Interviewer: How does our starting minibinder sit on its target, a bacterial response regulatory domain-containing protein?

The binder is: SERVRRLEGTVAQLAITLGDLIAAVPVPGPSAEEQAALAAKVAPTLRRAIRELEEEIRRERRRRQ

The target is: MASRSVRRKVLVVEDDEMLQELYRQLLEMLGYDSVVLGRAEEAIQALSTEAVDGVILDLVVPRETGLPVHEWIAQNRPELLRKTILASGDFTHPEIRSFTARHDVPKLVKPFGLADLSDILARLFGGPADPPGA

This is the structural model for those sequences.
């Protein structure tokens, strides 16, 4: 029986360019493909045209780059909701709290450690797929 | 202030990530050598970014005093 190994692909929405590059490097090291974008409209376009296995939304109030993407997922790709991680330094903020009251979503409290990121990805996806061959 | 809090959050995230890579915090997949290689690759850029952000935090605090 031939087994095809496909790496899990994670979309990340993060508006800080330094943190964007950090996400790319960390996800690659952990064995995931990634699409890392800074704006909600870019992320929505990517979700409309690409298959992704999960999403990390970095919530920066007052920019709200992640919340519009989550609303779009809820409306257009609801099967991804349980694989959509909200990353925030303050889940008590009224806008974020109101949003999470409507959705039971995985949360990543910033600042997070490498193990926290690895654990939540493994929990949601069962880990990265092995790459095909060597 | 809100700006200072955001800058501090970014500094904290960069610092924790770099520290975890240097210490080779155990995670499934990458070896300690792979984590160390990534740490070496990103450390100069991250240390510079942290320093610049810490100076911005100090500037913002001085403006408010």
């Amino acid at each position: 029986m031939a087994s095809r190994s496909v790496r899990r692909k994670v979309l990340v929405v993060e508006d800080d360019e330094m943190l964007q590059e950090l996400y790319r490097q960390l996800l690659e090291m952990l064995g995931y493909d990634s699409v890392v974008l800074g704006r909600a409209e870019e992320a929505i376009q990517a979700l409309s045209t690409e298959a992704v296995d999960g999403v990390i939304l970095d919530l920066v109030v007052p920019r709200e780059t992640g919340l519009p993407v989550h609303e779009w997922i809820a409306q257009n790709r609801p099967e991804l909701l349980r694989k959509t991680i909200l990353a925030s330094g303050d889940f008590t903020h009224p806008e974020i709290r109101s949003f999470t009251a409507r959705h039971d979503v995985p949360k990543l409290v910033k600042p997070f450690g490498l193990a926290d990121l690895s654990d939540i990805l493994a929990r949601l996806f069962g880990g990265p797929a092995d790459p095909p061959g060597a | 202030s809100e700006r200072v809090r955001r800058l501090e959050g970014t500094v904290a995230q960069l610092a924790i990530t770099l520290g975890d890579l240097i210490a080779a915090v155990p995670v499934p997949g990458p070896s300690a050598e792979e984590q160390a290689a990534l740490a070496a690759k990103v450390a100069p850029t991250l240390r510079r970014a942290i320093r610049e952000l810490e100076e911005e935090i100090r500037r913002e605090r001085r403006r408010r005093q």

Designer: Every structure and binding effect here is computed, not measured. Two helices and their connecting loop cover a largely hydrophobic surface. On the binder's first helix, Gln13 and Asp20 hydrogen-bond to the backbone of target Phe112 and Leu114, respectively, while Thr17 meets target Leu22 and Leu26. The second helix runs along target Met18, Gln25 and Met29. Each round starts from the best design so far, the template.

Interviewer: The first round is p.Gln13Asn + p.Leu46Glu + p.Ala49Ile. Besides its hydrogen bond, Gln13 touches target Leu19, Pro111 and Phe112, while the other two rest on target Met18. What happens?

Designer: Predicted binding is far weaker, and no reliable pose emerges. A shortened amide, a charge beside methionine or crowding could each be responsible.

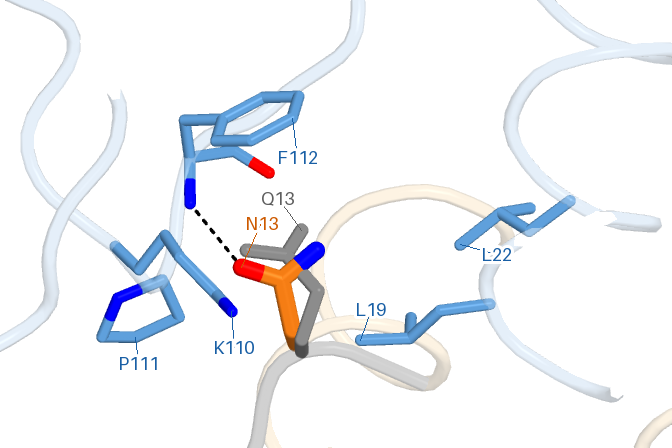
Binder p.Gln13Asn is shown with the old side chain gray, the new one orange, and target Leu19, Leu22, Lys110, Pro111 and Phe112 blue. Here and below, any dashes link polar atoms that lie close in one sampled model; the text goes by what most predictions agree on, which may be fewer bonds.

Interviewer: What about p.Pro30Tyr, where the loop lies against target Met29 and Leu30?

Designer: It is predicted to destabilize the complex. Tyrosine reaches the same residues, so the cost may lie in losing proline's restraint on the loop.

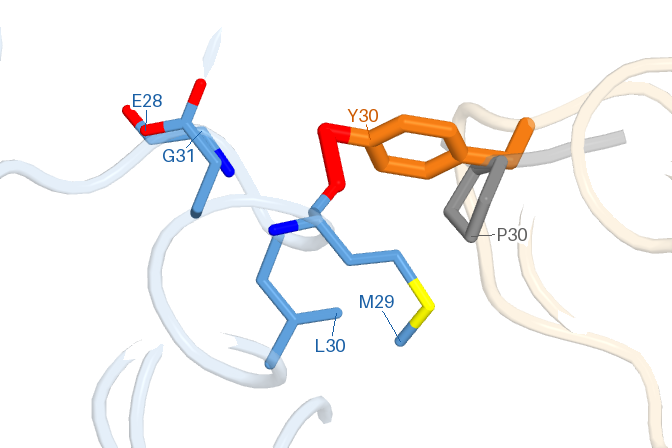
Binder p.Pro30Tyr appears beside target Glu28, Met29, Leu30 and Gly31.

Interviewer: Also in the loop, Ala24 has no lasting target contact. How does p.Ala24Gly fare?

Designer: It is predicted to be beneficial and enters the template. Glycine makes no steady contact either, but binder Gln35 now reaches target Leu114. Glycine's backbone freedom may let the loop settle more comfortably.

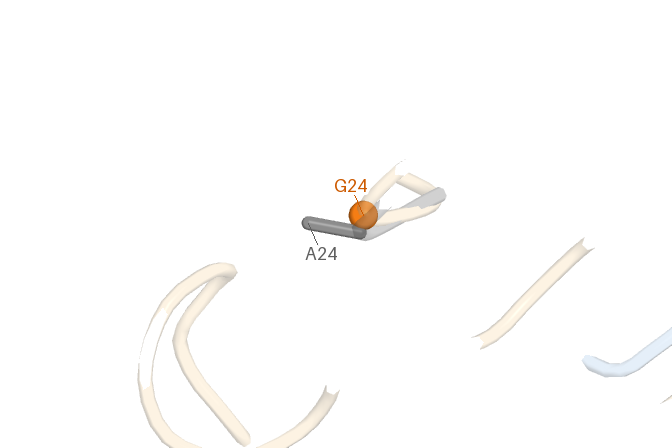
Binder p.Ala24Gly is shown with no target residue near enough to draw.

Interviewer: On the first helix, Ile16 leans on target Pro111. What does p.Ile16Arg do?

Designer: Predicted binding is weaker. Arginine adds a hydrogen bond to the backbone of target Pro111 and a salt bridge to target Asp116, but contacts with target Gln25, Leu26 and Leu114 are lost elsewhere. Accommodating it may shift the whole binder.

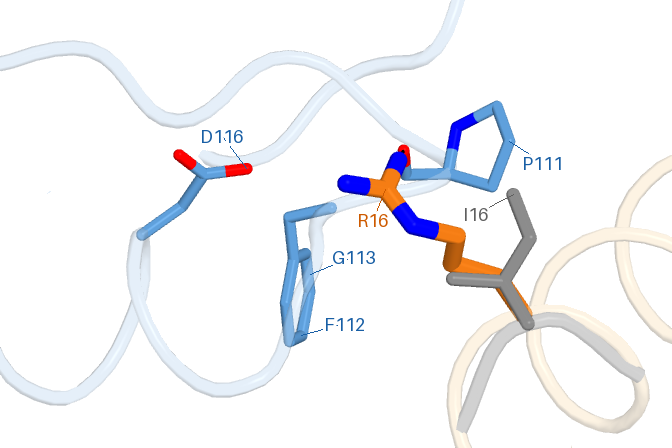
Binder p.Ile16Arg is drawn with target Pro111, Phe112, Gly113 and Asp116.

Interviewer: And p.Thr10His, where that helix touches target Leu19?

Designer: It is predicted to be neutral, so threonine stays. Histidine lies against target Asp16 as well as Leu19, apparently without net benefit.

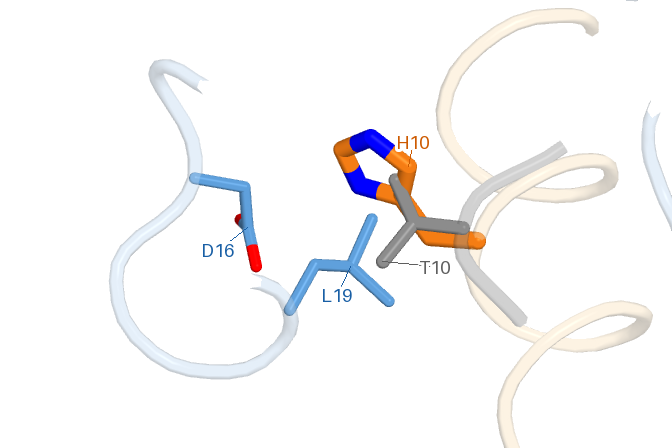
Binder p.Thr10His appears with target Asp16 and Leu19.

Interviewer: Next is p.Gln13Tyr + p.Leu14Gln + p.Glu34Gln. Gln13 has its backbone hydrogen bond, Leu14 covers target Met18 and Leu19, and Glu34 grazes target Met29.

Designer: Together they are predicted to be damaging. Tyr13 contacts target Leu19, Leu22 and Phe112 but lacks the hydrogen bond, and both new glutamines only skim the surface. The missing bond or the loss of leucine's hydrophobic packing could explain it.

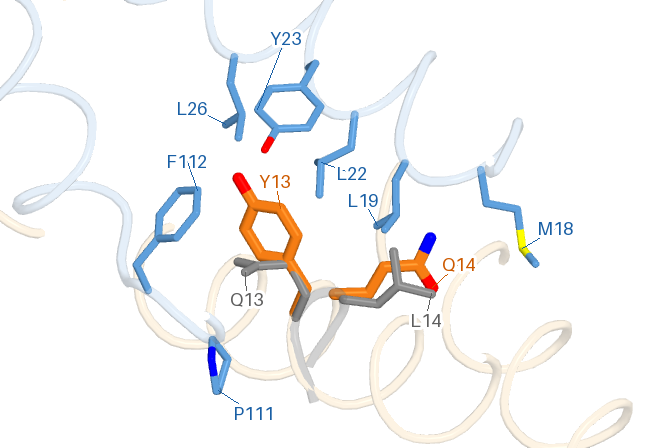
Binder p.Gln13Tyr + p.Leu14Gln is shown among target residues including Met18, Leu19, Leu22 and Phe112.

Interviewer: What of p.Glu2Gln + p.Asp20Gly + p.Val25Ile? Glu2 has no steady partner, Asp20 holds target Leu114, and Val25 in the loop sits on target Ala115.

Designer: The set is predicted to destabilize the complex greatly. Gln2 and Gly20 make no lasting contact, and Ile25 only brushes target Ala115. Glycine removes a hydrogen bond and may loosen the helix, though its share isn't isolated.

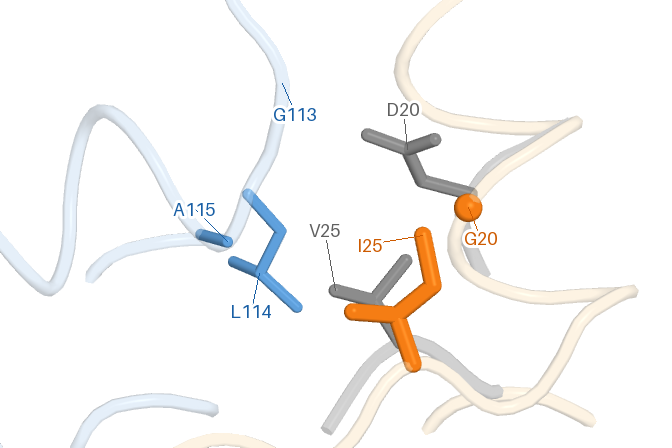
Binder p.Asp20Gly + p.Val25Ile appears beside target Gly113, Leu114 and Ala115.

Interviewer: Suppose only that valine on target Ala115 changes, through p.Val25Phe?

Designer: Predicted binding is much weaker. The ring lies on target Met29 and Leu114 instead, and binder Val27 loses its hold on that leucine. The position seems to suit a compact side chain, consistent with isoleucine's looser contact.

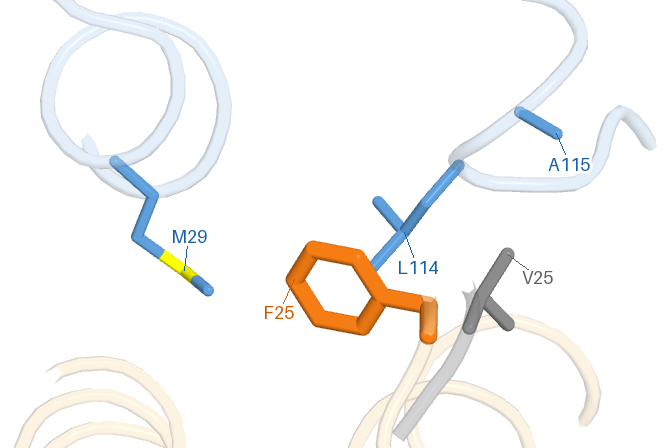
Binder p.Val25Phe is drawn with target Met29, Leu114 and Ala115.

Interviewer: And p.Asp20Phe alone, replacing the aspartate bonded to target Leu114?

Designer: That is predicted to be strongly deleterious. Phenylalanine touches target Leu114 and Ala115 but cannot make the hydrogen bond. Glycine also lacks it, which suggests that this stretch of target backbone needs a polar partner.

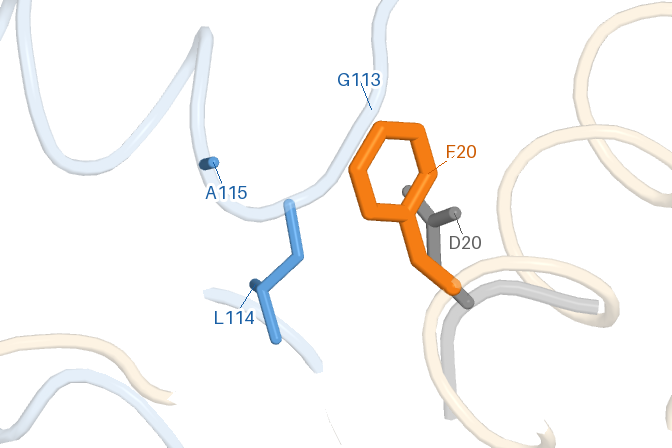
Binder p.Asp20Phe is shown against target Gly113, Leu114 and Ala115.

Interviewer: Then comes p.Glu8Arg + p.Thr17Ile + p.Gly19Ala, all on the first helix. Only Thr17 has steady contacts, with target Leu22 and Leu26.

Designer: Predicted binding is stronger, and all three join Gly24 in the template. Ile17 keeps both leucines and adds target Phe112 and Gly113, while Arg8 and Ala19 stay off the interface. Isoleucine plausibly suits this hydrophobic patch better than a hydroxyl-bearing residue, and alanine may steady the helix, but the credit can't be divided.

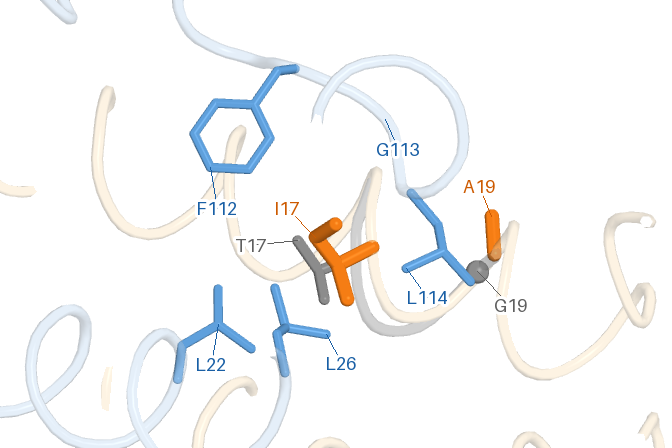
Binder p.Thr17Ile + p.Gly19Ala appears with target Leu22, Leu26, Phe112, Gly113 and Leu114.

Interviewer: On the second helix, Gln35 spans target Met29 and Leu114. What follows from p.Gln35Met?

Designer: It is predicted to be tolerated, without displacing the template. Methionine keeps only target Leu114, which binder Ile17 now also touches, so the changes may offset each other.

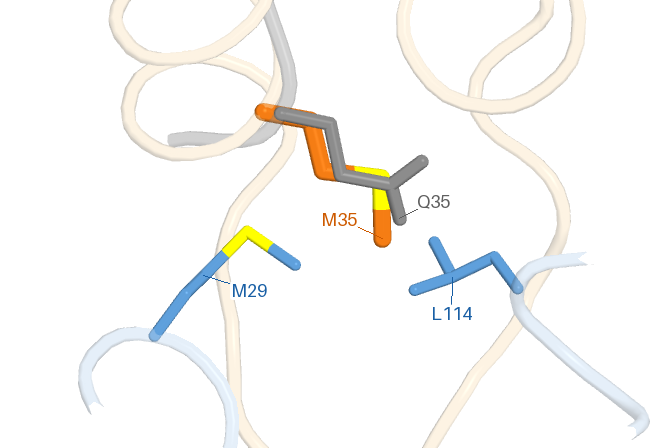
Binder p.Gln35Met is drawn beside target Met29 and Leu114.

Interviewer: How about p.Ala32Pro + p.Leu38Lys + p.Thr45Ser on that helix? Ala32 is off the interface, Leu38 covers target Gln25, Leu26 and Met29, and Thr45 meets target Met18.

Designer: Predicted binding is about the same, and the template stands. Lys38 gives up target Leu26 but hydrogen-bonds to target Gln25 and forms a salt bridge with target Glu28. Ser45 scarcely reaches target Met18, and Pro32 remains clear. Polar gains may balance lost packing.

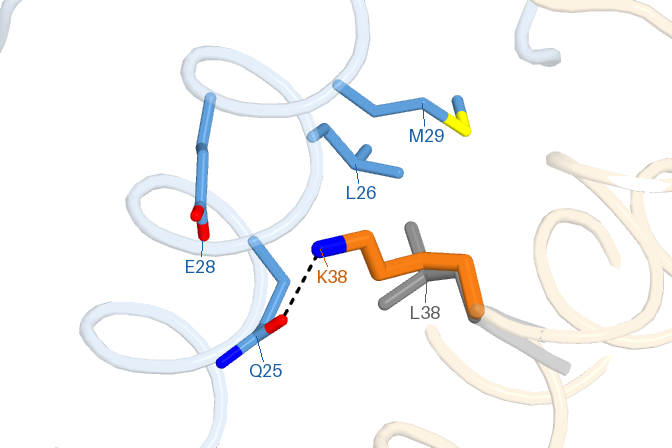
Binder p.Leu38Lys is shown with target Gln25, Leu26, Glu28 and Met29.

Interviewer: And p.Ala32Pro + p.Lys41Glu + p.Glu52Ala? In this template, Lys41 just grazes target Gln25, as Glu52 does target Met18.

Designer: This round is predicted to be neutral and isn't kept. Glu41 hydrogen-bonds to target Gln25, Pro32 and Ala52 have no steady partners, and binder Arg48 leaves target Met18. A hydrogen bond competing with water may be worth little.

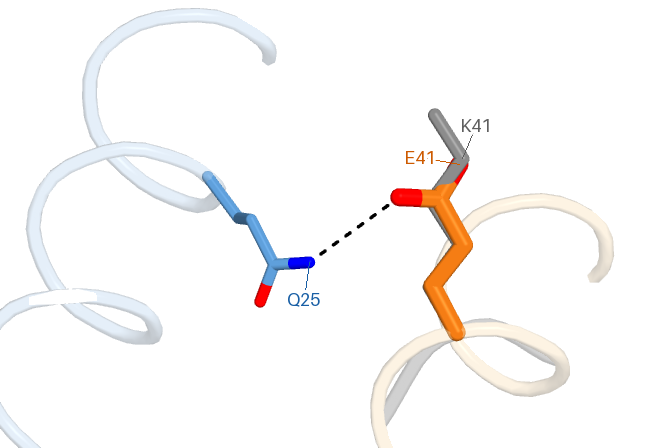
Binder p.Lys41Glu appears next to target Gln25.

Interviewer: Consider p.Leu7Val + p.Ala12Ser + p.Glu52Tyr. Ala12 rests on target Pro111, and the other two brush target Met18.

Designer: Predicted binding hardly changes, so the template holds. Val7 loses contact and Ser12 loosens, while Tyr52 lies on target Met18 and binder Arg48 comes off it. That looks like an even exchange of packing.

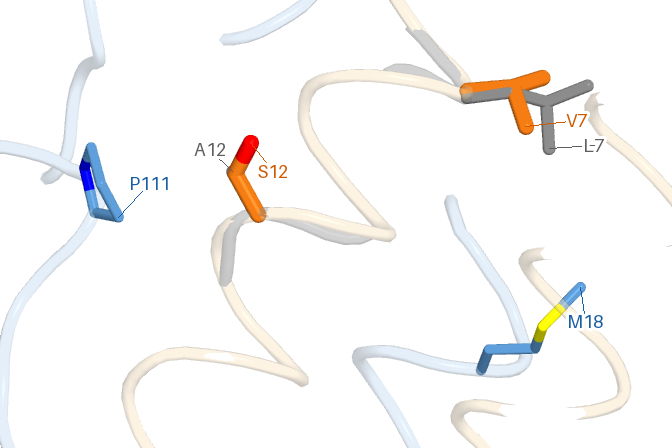
Binder p.Leu7Val + p.Ala12Ser is drawn with target Met18 and Pro111.

Interviewer: What about p.Pro28Val + p.Lys41Asn + p.Arg48Ile? The loop's Pro28 skims target Leu30 and Ser118, Lys41 skims target Gln25, and Arg48 lies on target Met18.

Designer: They are predicted to be tolerated, but aren't carried forward. Val28 and Asn41 keep those faint contacts, and Ile48 hardly reaches target Met18. These positions are probably peripheral.

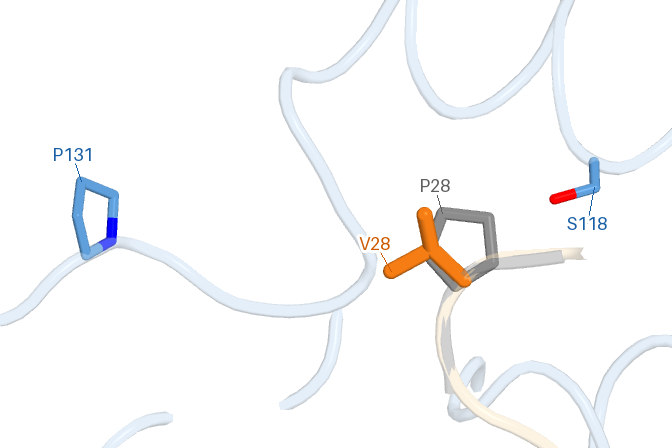
Binder p.Pro28Val is shown near target Ser118 and Pro131.

Interviewer: And p.Ala40Val, at a second-helix position without steady target contact?

Designer: The replacement is predicted to be neutral, and alanine stays. Valine doesn't engage the target either, which is probably why.

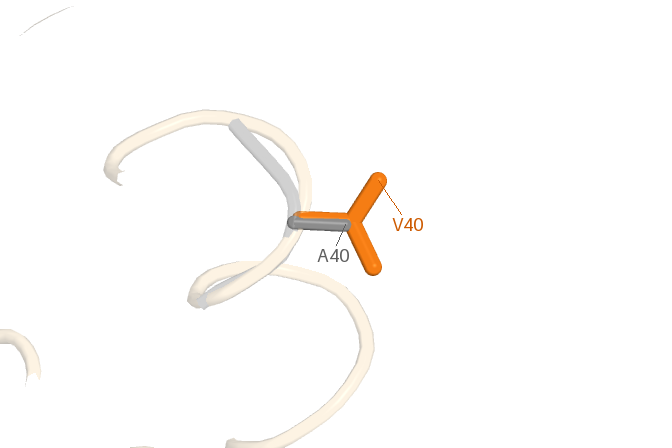
Binder p.Ala40Val appears with no target residue close enough to draw.

Interviewer: Which design comes out best overall?

Designer: The one carrying p.Glu8Arg + p.Thr17Ile + p.Gly19Ala + p.Ala24Gly. Its predicted binding is far stronger than the starting design's, and its interface is confidently modelled.

Its sequence is: SERVRRLRGTVAQLAIILADLIAGVPVPGPSAEEQAALAAKVAPTLRRAIRELEEEIRRERRRRQ

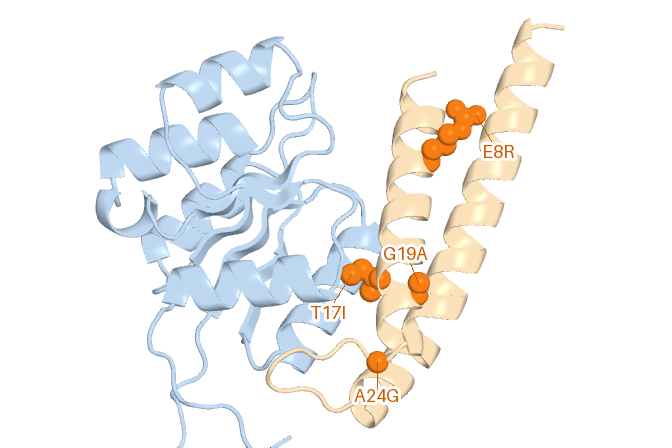
The whole final complex shows the target in pale blue and the binder in pale orange, with side chains that differ from the start as orange spheres.

Interviewer: So what does this target want from a binder?

Designer: The predictions favor a hydrophobic helix face with two polar anchors, Gln13 and Asp20, bonded to the backbone of target Phe112 and Leu114. Between them, Leu14 and Ile17 cover the patch around target Leu22, though isoleucine's benefit is seen only in combination. Leu21, Val27 and Leu38 extend the packing toward target Met29 and Leu114. In the loop, the predictions favor glycine at 24, compact valine at 25 and proline at 30, while much of the second helix tolerates change without gain.

They argue against aromatic rings at binder positions 20, 25 and 30, arginine at 16 and, less certainly, replacing Gln13 or making Leu14 or Leu46 polar. An added contact is a poor bargain when it disturbs the anchors or the packing around them.